The target is a four helix bundle protein from the Bacillus cereus group.

Target sequence: MIDVKDPVFISYCESLIDKTYKILPLYEEKNVGLASNIESLVIEVFGLHRVIDKLRLSAEYVTLVSTLKALEIYIKEDVISHREIKREVFKCIGLIKKIREVAMQSGE

Starting nanobody, numbered sequentially along its chain: EVQLVESGGGLVQAGESLRLSCAASGSIAGYEIIGWYRQPPGKQREGVAAILKGRPPGYAESVKGRFAISKANAKNTVYLQMNSLRPEDTAVYYCKVSLGNIDYWGQGTQVTVSS

Predicted complex (target, then binder):
């Protein structure tokens, strides 16, 4: 079980921010792999609850998983606008940053 | 195993409104995705509006601001309010509900918008 105070977890959050941000250029270039890319990200982020015990109690984590799943589905169904995708991507990035902030503060 | 029946289609003039209904034979509250799709003449079926369980509705770019999806769980009915209709909205409209990998489709209702 990885502790949320672990420097590896903090660095991992930065990797998640990067992966989440990359949804935007993939959408803008109309990359055919976008939905699969988001699906993989959802699986990865959801899997974190199995290795980080305290994450199951985080409202930010639960919201993050839900938001990414909604993005995957709405993009796949083509019922979401570019402006809404951008809004939801930045929402996800904000959630990851908040999770990282809490971990950094607890590490002190 | 749920059956869906669409109604409310018809012929209207550009700029007018229509409200589509989709009556389900059973509860719709448990489905992950509830939505409206359309097939324009000579084109593939495309998404119009959908509700992912627990989330605000999503809309295709072409209909956002003009169409509104809603549901009445007590009536097992899904609605599509279509305002400011345009000739390019002409299509057969289908409702769909989804759980897991299983989709249930209605038979469709024709909407024709004349200029």
């Amino acid at each position: 079980m990885i502790d949320v105070k672990d420097p590896v977890f903090i660095s991992y959050c930065e990797s998640l921010i990067d992966k989440t941000y990359k949804i935007l250029p993939l959408y803008e270039e109309k990359n055919v792999g976008l939905a699969s890319n988001i699906e993989s990200l959802v699986i990865e982020v959801f899997g974190l609850h199995r290795v980080i015990d305290k994450l199951r109690l985080s409202a930010e984590y639960v919201t993050l998983v839900s938001t990414l799943k909604a993005l995957e589905i709405y993009i796949k169904e083509d019922v979401i606008s570019h402006r809404e995708i951008k809004r939801e991507v930045f929402k996800c990035i904000g959630l990851i940053k908040k999770i990282r902030e809490v971990a950094m503060q607890s590490g002190e | 195993e749920v059956q869906l029946v669409e109604s409310g289609g018809g012929l209207v003039q550009a700029g007018e409104s229509l409200r589509l209904s989709c009556a389900a034979s059973g509860s719709i509250a448990g489905y992950e995705i509830i939505g409206w799709y359309r097939q324009p003449p000579g084109k593939q079926r495309e998404g119009v509006a959908a509700i992912l369980k627990g989330r605000p509705p999503g809309y295709a770019e072409s209909v956002k601001g003009r169409f509104a999806i809603s549901k009445a769980n007590a009536k097992n009915t899904v609605y599509l309010q279509m305002n400011s209709l345009r000739p390019e909205d002409t299509a057969v409209y289908y409702c769909k509900v989804s759980l897991g990998n299983i989709d249930y489709w209605g038979q469709g209702t024709q909407v024709t918008v004349s200029s």

All structures here, and all verdicts on whether a change helps, harms or maintains binding, are computed rather than measured.

What happens when R55S is made in the binder's CDR2 loop? The modelled interaction gets weaker, so the starting design remains the reference, the best so far on which each variant is built. Arg55 lay against the target's Ala70 and formed a salt bridge with its Glu88, despite the nearby positive charge of Lys91. Serine lacks that reach and charge, a plausible cause, although the variant cannot be placed reliably on the target.

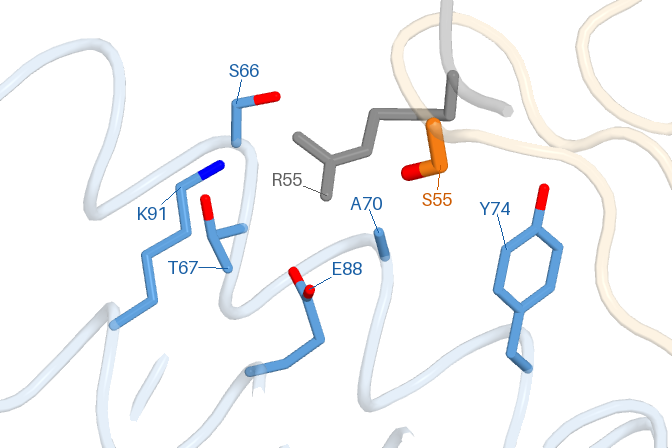
R55S laid onto the earlier pose, with the old side chain gray, the new one orange and target residues, including Ala70, Glu88 and Lys91, blue. These views use one predicted model apiece and draw its polar contacts as dashes; the text goes by what most predictions agree on, which may be fewer bonds.

How does the CDR2 pair I51L and R55V fare? It is predicted to destabilize the complex and is dropped. Binder Ile51 only grazed the target's Tyr74, so losing the Arg55 contacts is the likelier cause. With no dependable structure and two replacements at once, that remains an inference.

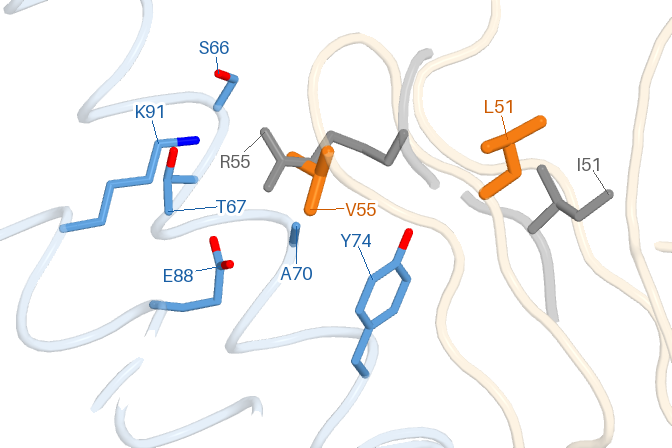
R55V and I51L, with target residues including Ala70, Tyr74 and Glu88.

What does G58R do in the same loop? The modelled interaction gets stronger, and this variant becomes the reference. Glycine scarcely reached the target's Tyr74 and Val79, whereas arginine rests against both and forms a salt bridge with Glu88. These gains appear to outweigh the like charge of target Arg87 nearby and the loss of backbone hydrogen bonds from binder Leu52 and Pro56 to Tyr74.

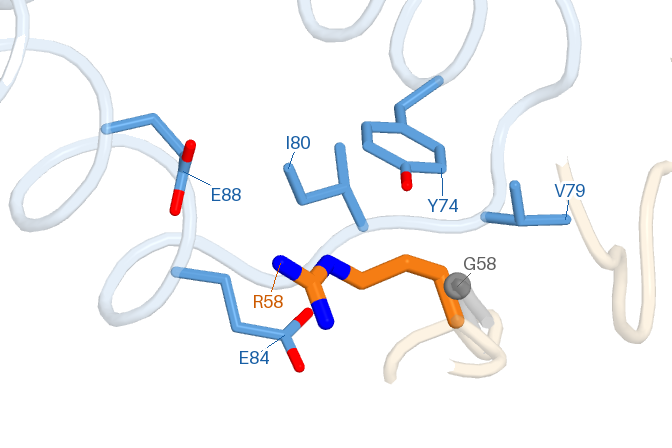
G58R, with target Tyr74, Val79, Ile80, Glu84 and Glu88.

What follows from Y59H in CDR2 together with S98R in CDR3? The pair is predicted to stabilize the complex, and both are carried forward. Ser98 had no lasting contact, but Arg98 forms a salt bridge with target Glu77, already a partner of the binder's Tyr37 and Lys96. His59 keeps the backbone pairing with target Val79 but not with Ile80, and binder Arg58 slips off Val79. The new charge pair is the most visible gain, though neither replacement is tested alone.

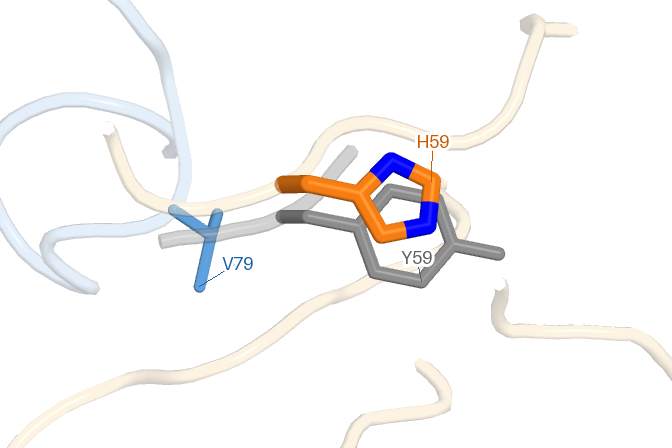
Y59H, with target Val79.

How does the binder respond to Y31F in CDR1 and L52V in CDR2? Its modelled interaction weakens, and the reference stands. Neither ring at position 31 makes steady contact. Leu52 covered the target's Ala70, Ile73 and Tyr74, and the shorter valine gives up Ala70. That probably costs more than binder Arg58 gains by reaching target Ile80.

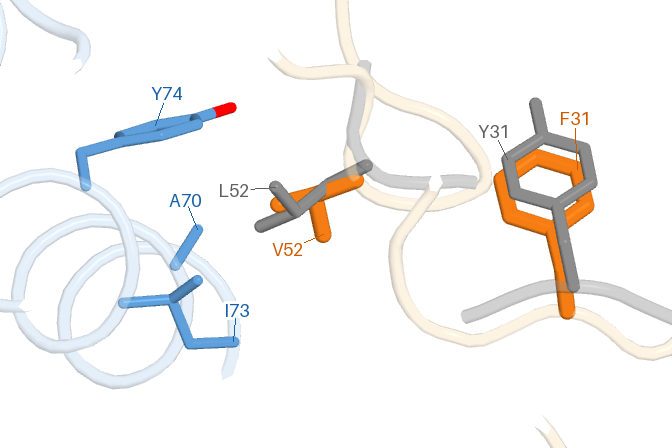
L52V and Y31F, with target Ala70, Ile73 and Tyr74.

What if Y31F comes with K53P and H59Y? The modelled interaction is about unchanged, so none is adopted. Binder positions 31 and 53 have no steady partner before or after. Tyr59 regains backbone pairing with target Ile80, and the binder's Ile33, Arg58 and Lys64 add packing against Glu77, Val79 and Glu84, respectively. These extra contacts bring no clear benefit.

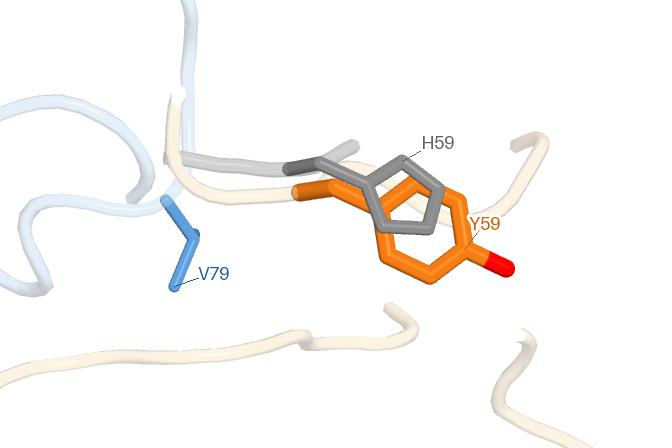
H59Y, with target Val79.

What is the effect of P57F with R98N? The modelled interaction becomes far weaker, and both are discarded. Neutral asparagine cannot preserve the salt bridge from Arg98 to target Glu77. Pro57 had no steady contact, but its rigid ring may help shape CDR2. No reliable arrangement emerges, and either replacement could be responsible.

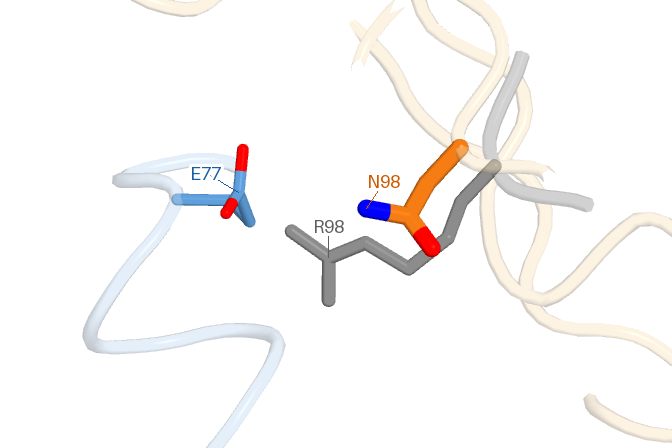
R98N, with target Glu77.

What does L52V do on its own? It is predicted to destabilize the complex, so the reference keeps leucine. Valine again holds the target's Ile73 and Tyr74 but loses Ala70. With the replacement isolated, the result suggests that leucine's extra carbon provides useful hydrophobic coverage in this version of the loop.

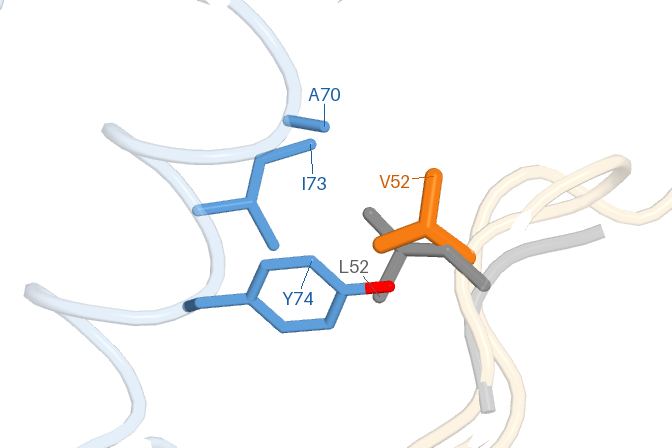
L52V, with target Ala70, Ile73 and Tyr74.

How do R55A and H59Y compare with the reference? They weaken the modelled interaction and are not kept. In the current reference, Arg55 hydrogen bonds to target Ser66, including its backbone, and lies against Ala70. Alanine loses all this and merely brushes Tyr74. Tyr59 pairs with target Val79 as histidine did. New contacts from binder Gly47 to Asp78 and from binder Arg58 to Val79 apparently fail to compensate.

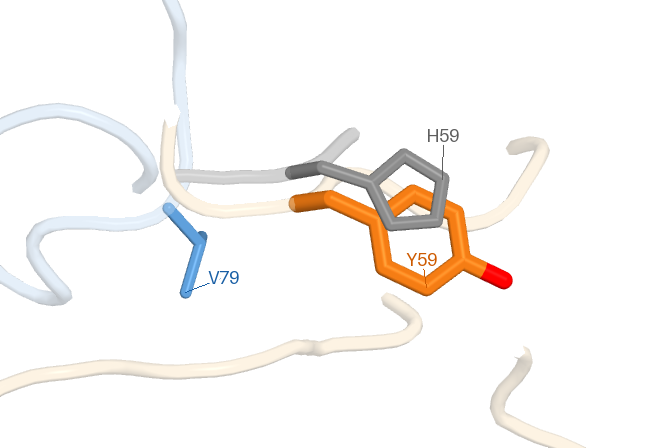
H59Y, shown with the target's Val79.

What comes of combining L52I, R55F and P56R in CDR2? The trio is predicted to destabilize the complex, leaving the reference in place. Ile52 covers the same target residues as leucine, and both it and Arg56 gain backbone hydrogen bonds to target Tyr74. Phe55 sits against the target's Ser66 and Ala70, but its ring cannot supply the hydrogen bonds to Ser66, which may be the deciding loss.

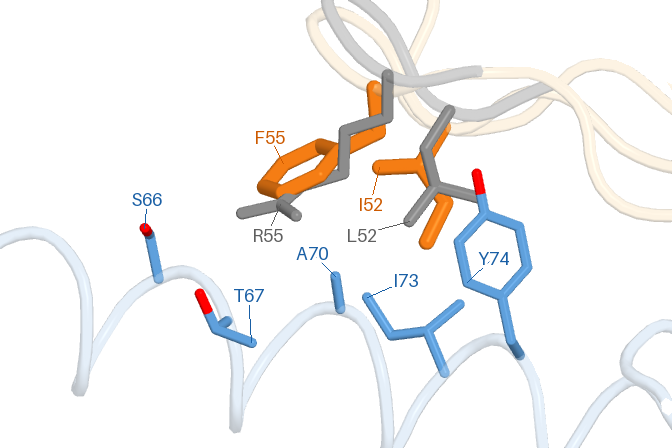
R55F and L52I, with target residues including Ser66, Ala70 and Tyr74.

What about R55S and P57R in CDR2 with K96R in CDR3? The modelled interaction gets weaker, and the variant is set aside. Ser55 touches target Tyr74 instead of Ser66 and Ala70, while Arg57 only skims that tyrosine. Arg96 retains the salt bridge to target Glu77, but binder Arg98 loses its own and Tyr37 stops packing there. Either disturbed site could outweigh the backbone hydrogen bonds regained with Tyr74.

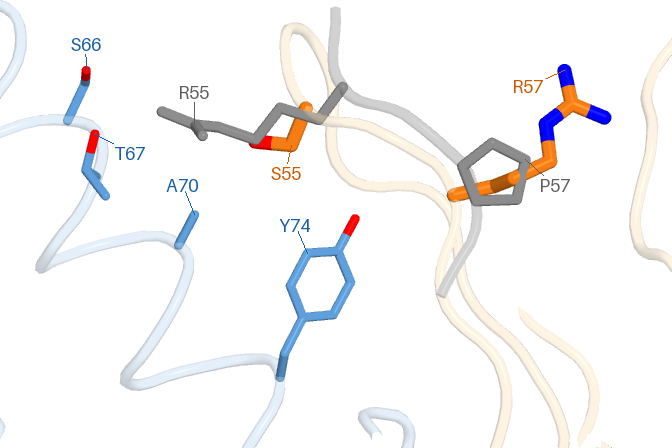
R55S and P57R, with target Ser66, Thr67, Ala70 and Tyr74.

How does a variant carrying A50E, R55T and R58K behave? It is predicted to destabilize the complex severely and is rejected, with no trustworthy structure to inspect. Glutamate puts bulk and charge where the binder's small Ala50 met the target's hydrophobic Val79. Threonine shortens the side chain that reached target Ser66, and lysine may alter the salt bridges Arg58 made with target Glu84 and Glu88. Their shares of the damage cannot be separated.

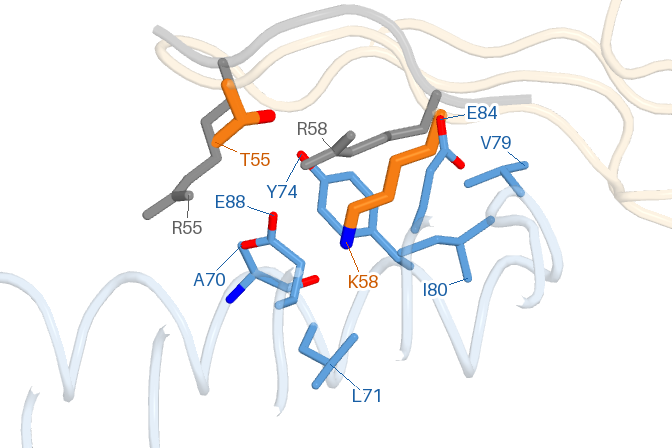
R58K and R55T laid onto the earlier pose, with target residues including Ala70, Tyr74, Glu84 and Glu88.

What happens when I33V in CDR1 joins L52V and R55H? The modelled interaction grows stronger, and all three enter the reference. His55 keeps the hydrogen bonds to target Ser66 and fits against Ser66 and Ala70, without holding arginine's positive charge near target Lys91. Val33 packs against target Ile73, which isoleucine hardly touched. Val52 now reaches the target's Ala70 as well as Ile73 and Tyr74, and its backbone hydrogen bonds to Tyr74.

Since L52V was unfavorable alone, its effect seems to depend on its neighbors, with the smaller side chains perhaps letting the loops settle closer together on the helix. The gain comes even though binder Arg98 loses its salt bridge and Ala50 shifts from target Val79 to Tyr74.

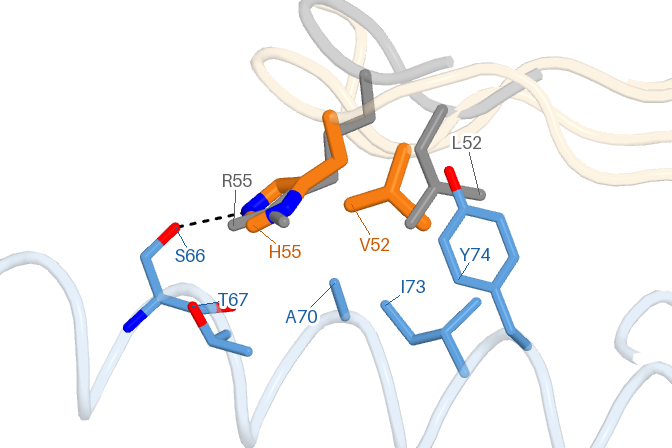
R55H and L52V, with target residues including Ser66, Ala70, Ile73 and Tyr74.

Where do P56Q and R58Q lead? Together they are predicted to stabilize the complex, giving a new reference. Gln56 keeps proline's backbone hydrogen bond to target Tyr74. Gln58 still lies against the target's Tyr74, Ile80 and Glu84, shedding the Val79 contact and the salt bridges but also the like-charge pairing with Arg87. Binder Ala50 regains Val79, while binder His59 and Glu61 pick up contacts with target Ser81. Less repulsion and better seating may together repay the lost salt bridges.

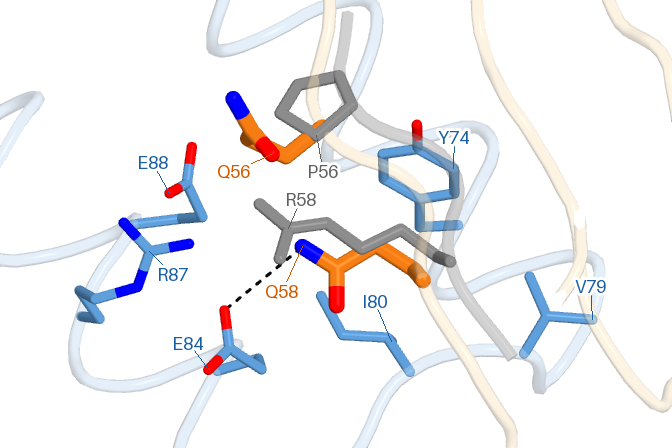
R58Q and P56Q, with target residues including Tyr74, Ile80, Glu84 and Arg87.

What results from A50Q with Q58R? The modelled interaction is much weaker, and neither is retained. Ala50 nestled against the target's Tyr74 and Val79, and Gln58 against Tyr74, Ile80 and Glu84, but the variant finds no convincing position. Because earlier references accommodated Arg58, crowding by the larger residue at position 50 is the more likely explanation.

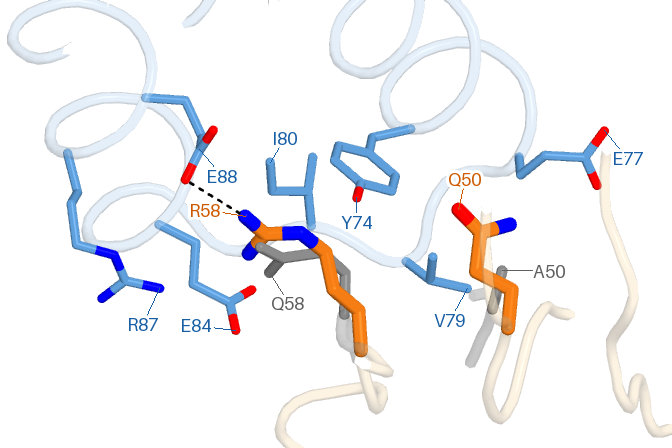
Q58R and A50Q, with target residues including Tyr74, Val79, Glu84 and Arg87.

How does Q58M alone perform? It is predicted to destabilize the complex, so glutamine stays. Methionine preserves the packing against target Tyr74, Ile80 and Glu84 and extends it to Glu88. Binder His55 and Gln56 also gain contacts, although Lys64 comes near the like charge of target Arg83. The contacts offer no clear explanation, but a nonpolar side chain may suit these glutamates less well than an amide.

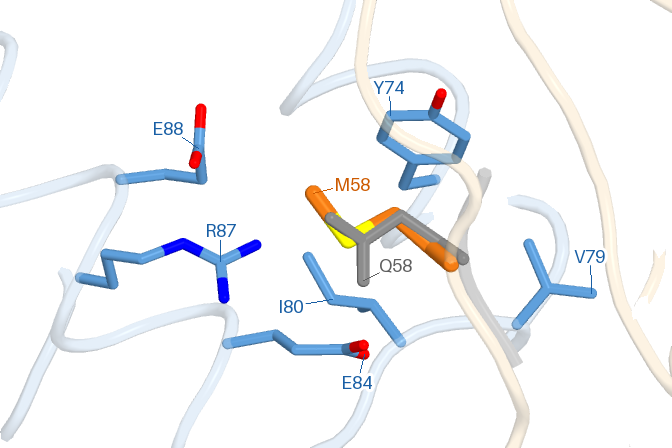
Q58M, with target residues including Tyr74, Ile80, Glu84 and Glu88.

What do A50E and P57L do together? They make the modelled interaction far weaker and are abandoned. The binder adopts a different pose, in which neither new residue holds steady contact. Ala50 had fitted against the target's Tyr74 and Val79, while Pro57 only grazed Tyr74. Every variant that enlarges position 50 fares very badly, suggesting a tight space, though each also carries other replacements.

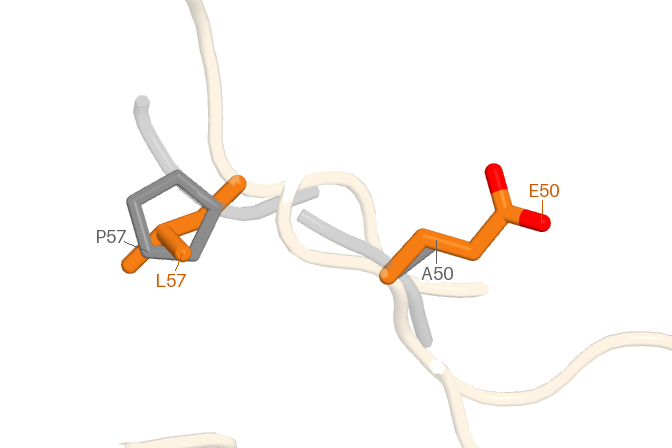
A50E and P57L, with the old binder laid onto the new pose and no target residue close enough to draw.

What does H55R change in this setting? The modelled interaction weakens, and the reference keeps histidine. Arginine hydrogen bonds to the target's Ser66 and Thr67 and forms a salt bridge with Glu88. However, it loses histidine's packing against Ser66 and the bond to that residue's backbone, and it brings positive charge back near target Lys91. A compact polar fit seems to be worth more here than the salt bridge.

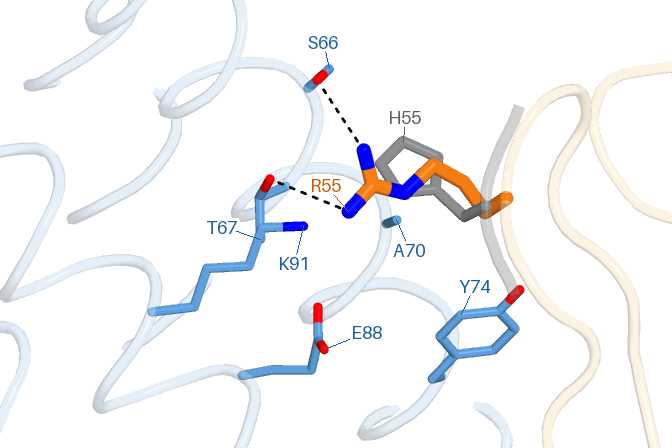
H55R, with target residues including Ser66, Thr67, Glu88 and Lys91.

How is V52F received? It is predicted to destabilize the complex greatly, and valine is retained. Val52 sat against the target's Ala70, Ile73 and Tyr74, with a backbone hydrogen bond to Tyr74. A phenyl ring is probably too bulky for that close approach, although there is no credible structure of the variant to confirm it.

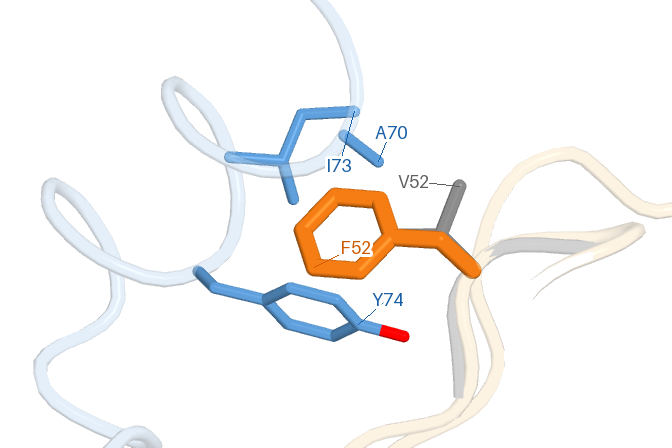
V52F laid onto the earlier pose, with target Ala70, Ile73 and Tyr74.

The best design overall carries I33V, L52V, R55H, P56Q, G58Q, Y59H and S98R. Its interface is predicted with confidence, and its modelled interaction is far stronger than that of the starting nanobody.

Final sequence: EVQLVESGGGLVQAGESLRLSCAASGSIAGYEVIGWYRQPPGKQREGVAAIVKGHQPQHAESVKGRFAISKANAKNTVYLQMNSLRPEDTAVYYCKVRLGNIDYWGQGTQVTVSS

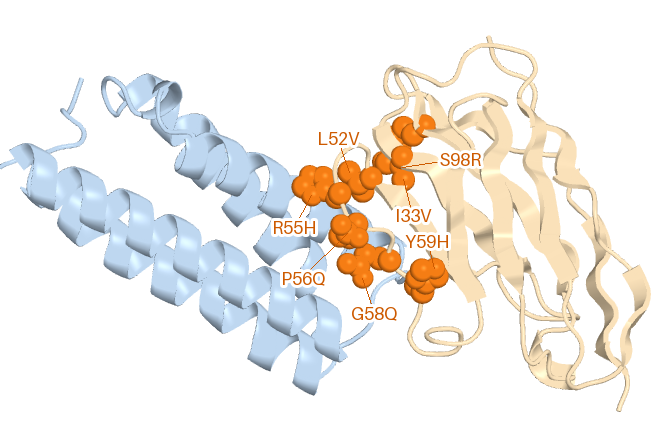
The whole final complex, with the target pale blue, the binder pale orange and side chains that differ from the start as orange spheres.

The predictions favor a binder whose CDR2 fits closely over the target's Ala70, Ile73, Tyr74 and Val79. Small hydrophobic residues serve here: Ala50 and Val52, supported by Val33 in CDR1, with valine at 52 favored only in the company of Val33 and His55. At the edges of this patch, polar side chains with little or no charge do best, with His55 bonding to target Ser66 and Gln58 lying across target Tyr74, Ile80 and Glu84.

Beyond that patch, the favored design surrounds target Glu77 with the hydrogen-bonding Tyr37 and the positive Lys96 and Arg98, whose salt bridge is present again in the final model. The backbones of binder His59 and Ala60 pair with the target loop spanning Val79 to Ser81. From the framework, Glu61 meets target Ser81 and His82, and Lys64 forms a salt bridge with target Glu84.

The predictions argue against large or charged residues at binder position 50, phenylalanine at 52, very short or nonpolar side chains at 55, and methionine at 58. Replacing Pro57 also merits caution, though it is never tested alone. Salt bridges to target Glu88 appear dispensable, since the arginines that make them also approach the target's Arg87 or Lys91, and the best design does without them.